# Editing a minibinder against acyl carrier protein

The target was a bacterial acyl carrier protein, the small, acidic protein that holds growing acyl chains during fatty acid synthesis.

Target sequence: MNRSEIEATVKKIIVDKLGREESAITPEANFTADLGADSLDTVELIMEFEKQFNLNIPDTEAQNIQTVGDAINYIEANLK

Starting binder, 81 residues: SPAPRSVRELAALVRELEREPGKTPEDILAELRRRFPGEEEYVAAVRYYFAGRISPEEVAEARAIPGALSAAKELIRELNQ

The site lay along the target helix bearing S39, L40, V43, M47 and E50, flanked by D38 and I57 in loops and by a short helix bearing D59, A62 and Q63. It combined exposed hydrophobic side chains with polar and acidic neighbours. All structures and binding outcomes described here were estimated by computation, and none was measured.

## A51→G

The binder's A51, in a loop, rested against the target's S39 and L40. With glycine there, the predicted complex was far more stable than the starting one, and this candidate became the running best.

G51 only grazed the target, but the backbone of binder Y48 gained hydrogen bonds to target S39 and L40. Binder A72 also reached target V43, while binder R63 lost its bond to S39. Removing the methyl group probably let the two backbones approach.

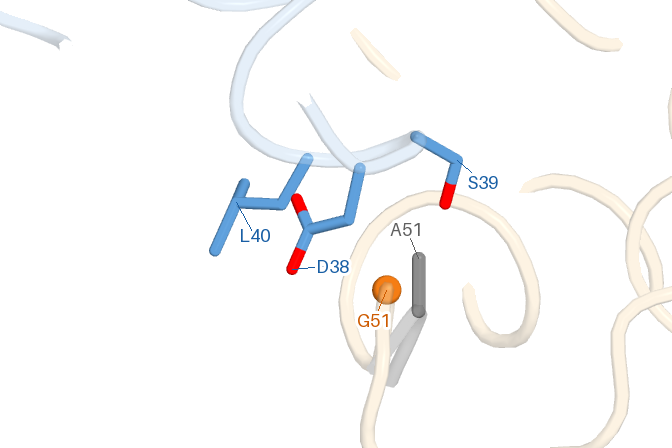
A51→G beside target D38, S39 and L40, with the old side chain gray, the new one orange and target residues blue. Dashes in these pictures mark polar contacts in a single prediction; only those that persist from model to model count as bonds in the text.

## Y48→I

Besides making those backbone bonds, Y48 in the binder's third helix leaned on target V43. The isoleucine candidate was predicted to be a worse binder and was set aside.

The backbone bonds survived and binder R63 found target T42, but neither I48 nor A72 of the binder packed against V43. Poorer coverage of that hydrophobic residue may explain the decline.

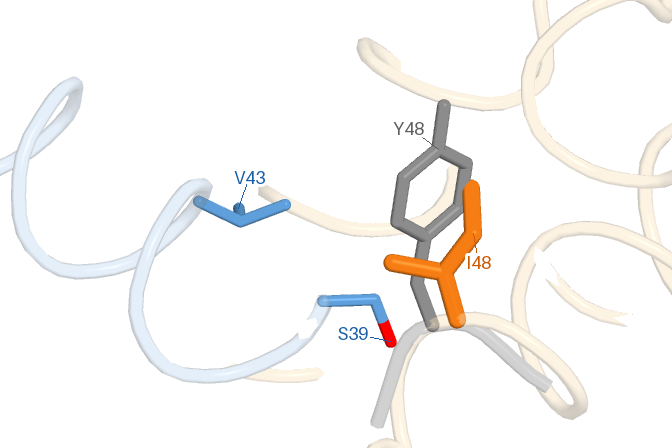
Y48→I with target S39 and V43.

## Y48→S

Serine next replaced the same tyrosine, whose ring lay against target V43. This made the modelled binder far less sticky, so tyrosine stayed.

S48 kept the backbone bonds but did not reach V43, and new bonds from binder G51 and G67 did not compensate. A small polar side chain presumably left the hydrophobic surface poorly covered.

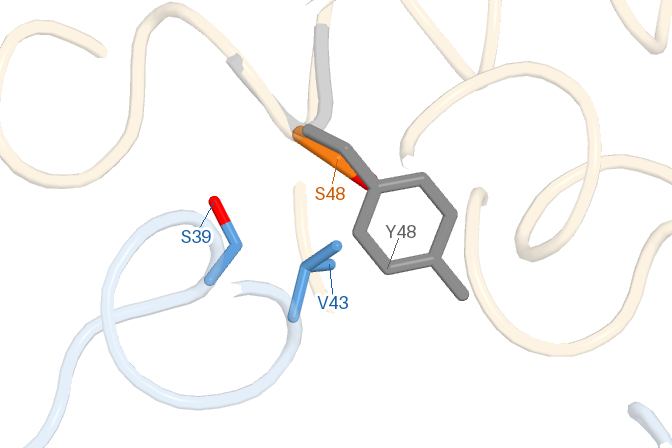
Y48→S with target S39 and V43.

## R47→I

R47, also in the binder's third helix, merely brushed target S39. Isoleucine was a predicted upgrade and joined G51 in the running best.

I47 was just as peripheral, so the contacts did not explain the gain.

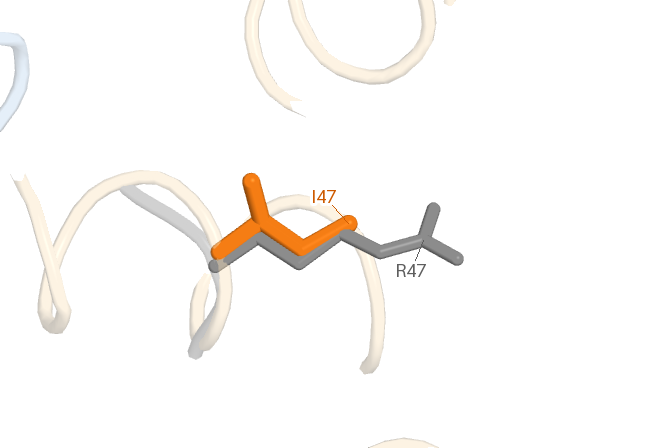
R47→I, with no target residue close enough to be drawn.

## V59→R/N80→D

V59, in the binder's fourth helix, packed against target S39, while N80, in its fifth, skimmed target E44. The doubly edited complex appeared far less stable in the prediction, and both edits were dropped.

R59 scarcely met S39, and D80 had no steady contact. Arginine may have fitted poorly, or aspartate may have been repelled by the acidic target; the pairing left this unresolved.

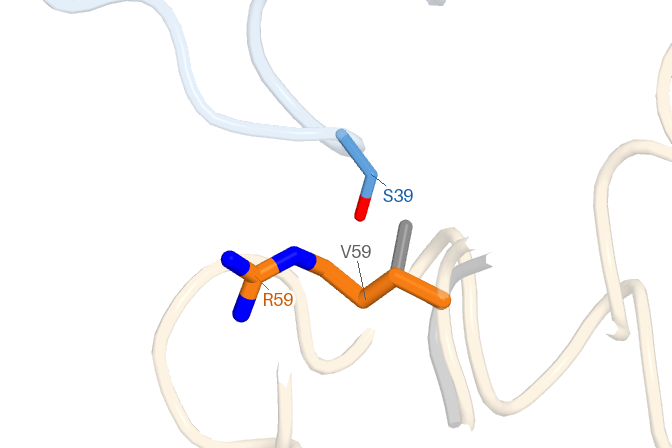
V59→R with target S39.

## L69→W/A72→R

In the binder's fifth helix, L69 lay against target V43 and D59, bonding to the latter through its backbone, and A72 also touched V43. The candidate was expected to bind far worse and was discarded.

No reliable bound arrangement emerged. Two larger side chains may have crowded the surface around V43, although neither could be blamed individually.

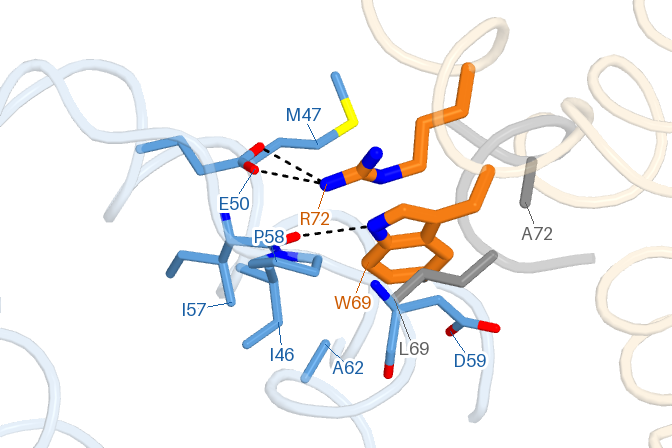
L69→W/A72→R with target I46, M47, E50, I57, P58, D59 and A62.

## Y48→F

Binder Y48 now packed against target S39 and V43 and retained its backbone bonds. Phenylalanine left the modelled binder about as sticky as before, and the running best was unchanged.

F48 reproduced every contact, suggesting that the tyrosine hydroxyl contributed little.

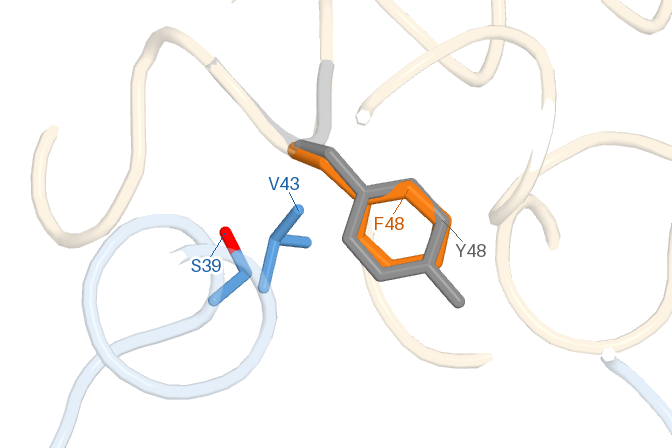
Y48→F with target S39 and V43.

## I47→V/G52→D

Binder I47 was only marginally in contact with target S39, while G52, in the loop, bonded through its backbone to target D38. Together the edits were predicted to be neutral, and neither was kept.

V47 remained peripheral. D52 preserved the backbone bond and packed against D38, but brought two negative charges close together. Added contact may have offset repulsion.

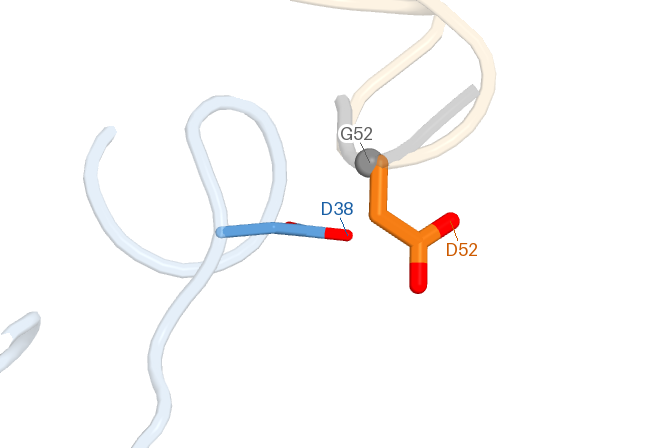
G52→D with target D38.

## Y48→I/V59→Q

Binder Y48 covered target S39 and V43, and binder V59 met S39 without hydrogen bonding. With both edits, the computed complex appeared more stable, and the candidate became the running best.

Q59 hydrogen-bonded to both the side chain and backbone of target S39, which an amide can do and valine's side chain cannot. I48 kept the backbone bonds and this time reached V43. Binder R63 gained a bond to the backbone of target A62, while binder L69 lost its V43 contact and its bond to target D59. Glutamine was a plausible source of the gain, given isoleucine's earlier result, but it was never tested alone and position 47 had changed in between.

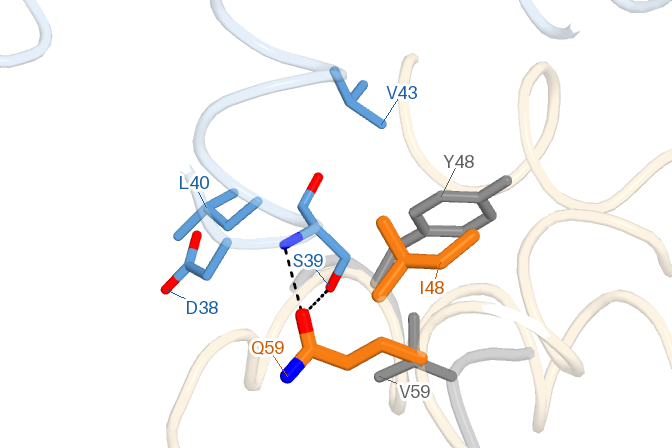
Y48→I/V59→Q with target D38, S39, L40 and V43.

## I48→L

Binder I48 packed against target S39 and V43, with backbone bonds to S39 and L40. Leucine was predicted to bind about equally well, so isoleucine remained.

The contacts were the same, suggesting that hydrophobic reach mattered more here than the exact branching.

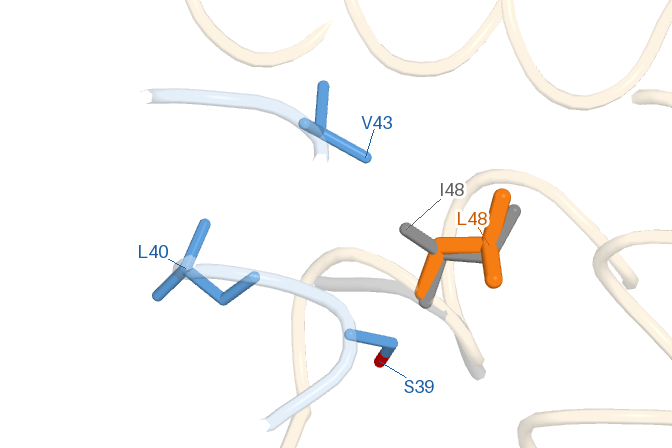
I48→L with target S39, L40 and V43.

## Q59→M/R77→M

Binder Q59 was hydrogen-bonded to target S39, and R77, in the fifth helix, lay against target M47. The two methionines rendered the modelled binder far less sticky and were not retained.

Both still packed against the same partners, but the glutamine's bonds vanished, as did those from the backbone of binder I48 to target S39 and L40. Disruption of this network was a likely cause, although losing a positive charge at 77 may also have counted.

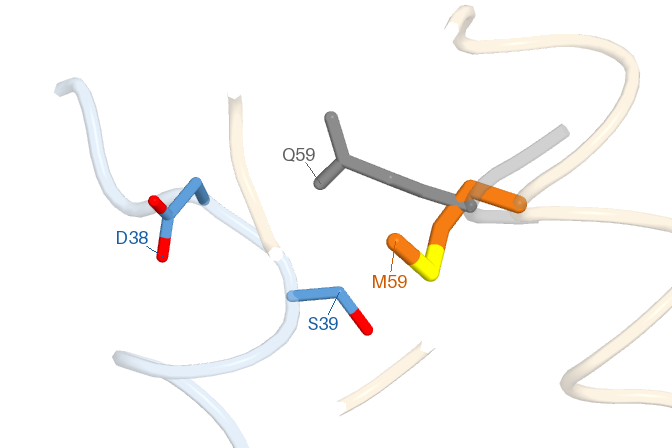
Q59→M with target D38 and S39.

## K73→R

K73, in the binder's fifth helix, packed against target M47, formed a salt bridge with E50 and bonded to the backbone of I57. Arginine was a predicted downgrade, and lysine stayed.

R73 kept these contacts and added a salt bridge to target D59. However, binder S70 lost its hydrogen bond to D59, and binder I48 left target V43. The bulkier charged group may have shifted the interface at a net cost.

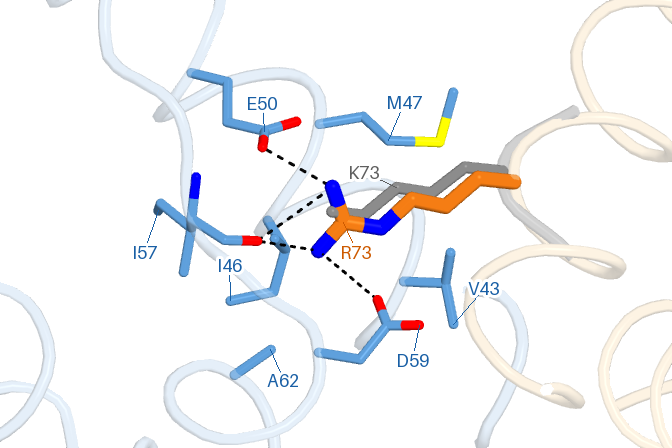
K73→R with target V43, I46, M47, E50, I57, D59 and A62.

## Q59→N/K73→A

These edits shortened the binder's glutamine at target S39 and its lysine at target M47, E50 and I57. The predicted complex was far less stable, and the running best stood.

The candidate had no dependable docking position. Alanine could not form the salt bridge, and asparagine may have fallen short of S39, but their effects could not be separated.

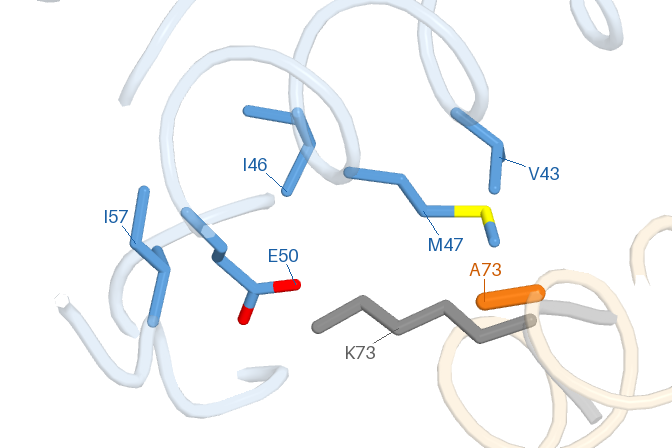
K73→A laid onto the earlier design's pose, with target V43, I46, M47, E50 and I57.

## E9→D/G51→A

E9, in the binder's first helix, made no lasting target contact, while G51 sat lightly beside target D38, S39 and L40. The candidate was predicted to be a far worse binder and was dropped.

D9 remained out of contact. A51 pressed against target D38, and binder G52 lost its backbone bond to that residue. Although the edits came together, the earlier gain from A51→G pointed to the restored methyl group.

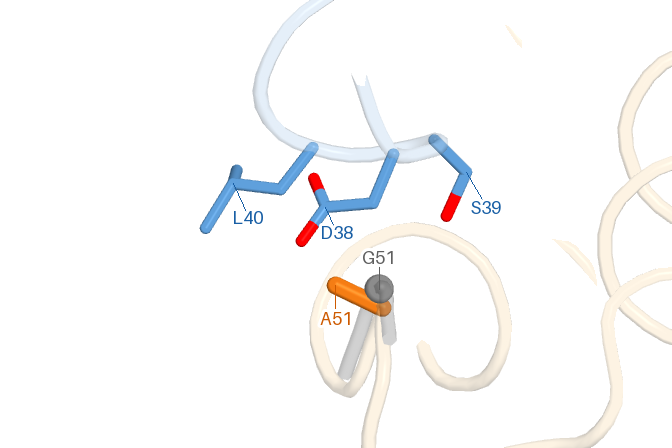
G51→A with target D38, S39 and L40.

## G51→R

Arginine alone then replaced the loop glycine that skirted target D38, S39 and L40. The modelled binder became less sticky, so glycine was kept.

R51 packed against target D38 and L40 and formed salt bridges with D38 and D41. Binder I48, however, lost both backbone bonds and its contact with target V43. As with alanine, a side chain here seemed to obstruct close approach, and favorable charges did not repay the loss.

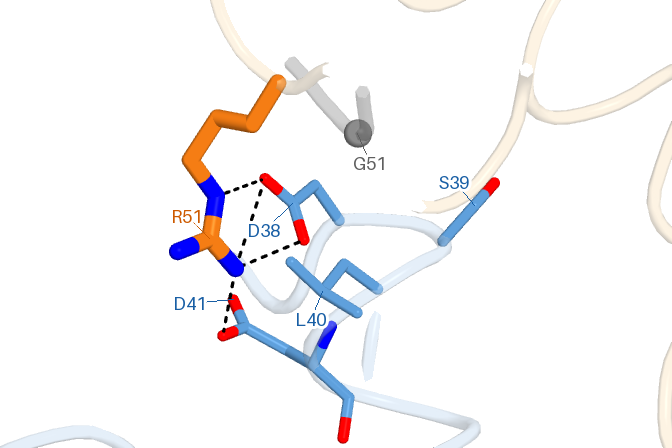
G51→R with target D38, S39, L40 and D41.

## R63→Y

R63, in the binder's fourth helix, hydrogen-bonded to target T42 and the backbone of A62, while its own backbone bonded to target Q63. Tyrosine was a neutral edit in the prediction and was not adopted.

Y63 kept the backbone bond and packed against target T42 and Q63. Packing apparently substituted for the lost side-chain bonds.

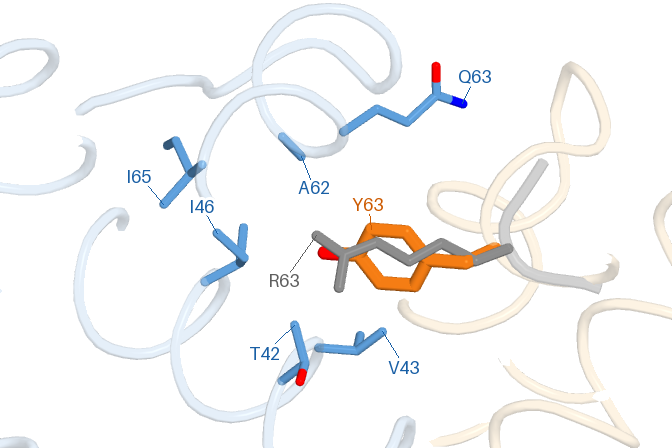
R63→Y with target T42, V43, I46, A62, Q63 and I65.

## The resulting design

The best design carried R47→I/Y48→I/A51→G/V59→Q. It was predicted to bind far better than the start, with a confidently modelled interface.

Final sequence: SPAPRSVRELAALVRELEREPGKTPEDILAELRRRFPGEEEYVAAVIIYFGGRISPEEQAEARAIPGALSAAKELIRELNQ

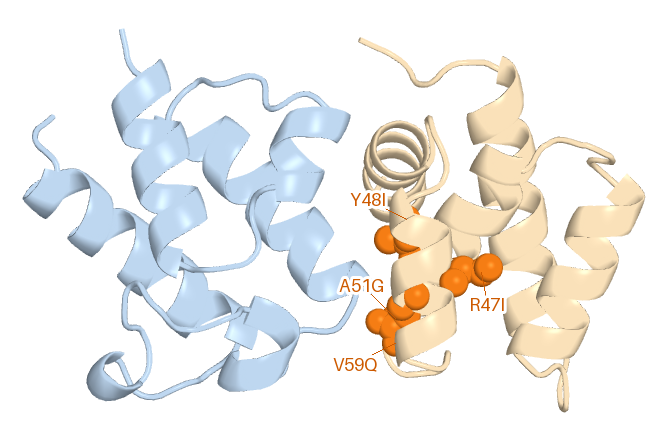
The whole final complex, with the target pale blue, the binder pale orange and side chains that differ from the start as orange spheres.

## What the target wants from a binder

Around target D38, S39 and L40, the predictions favored close backbone contact, with glycine at binder position 51 and hydrogen bonds from the main chain at 48 and 52. Position 48 needed a sizeable hydrophobic side chain reaching target V43, with isoleucine's success depending on its surroundings. Glutamine at 59 supplied further bonds to S39, though its contribution was not isolated. Isoleucine was preferred to arginine at 47 for unexplained reasons, and 63 accepted arginine or tyrosine.

Along the binder's fifth helix, the predictions favored lysine at 73, lying across target M47 to reach E50 and I57. Binder I76 covered target L40, V43 and M47, and S70 bonded to target D59, although neither was varied.

The predictions argued against a side chain at binder position 51, serine at 48, arginine at 73 and the enlargement of 69 and 72 together. Even on this acidic target, they did not favor extra salt bridges gained at the expense of existing hydrogen bonds and hydrophobic packing.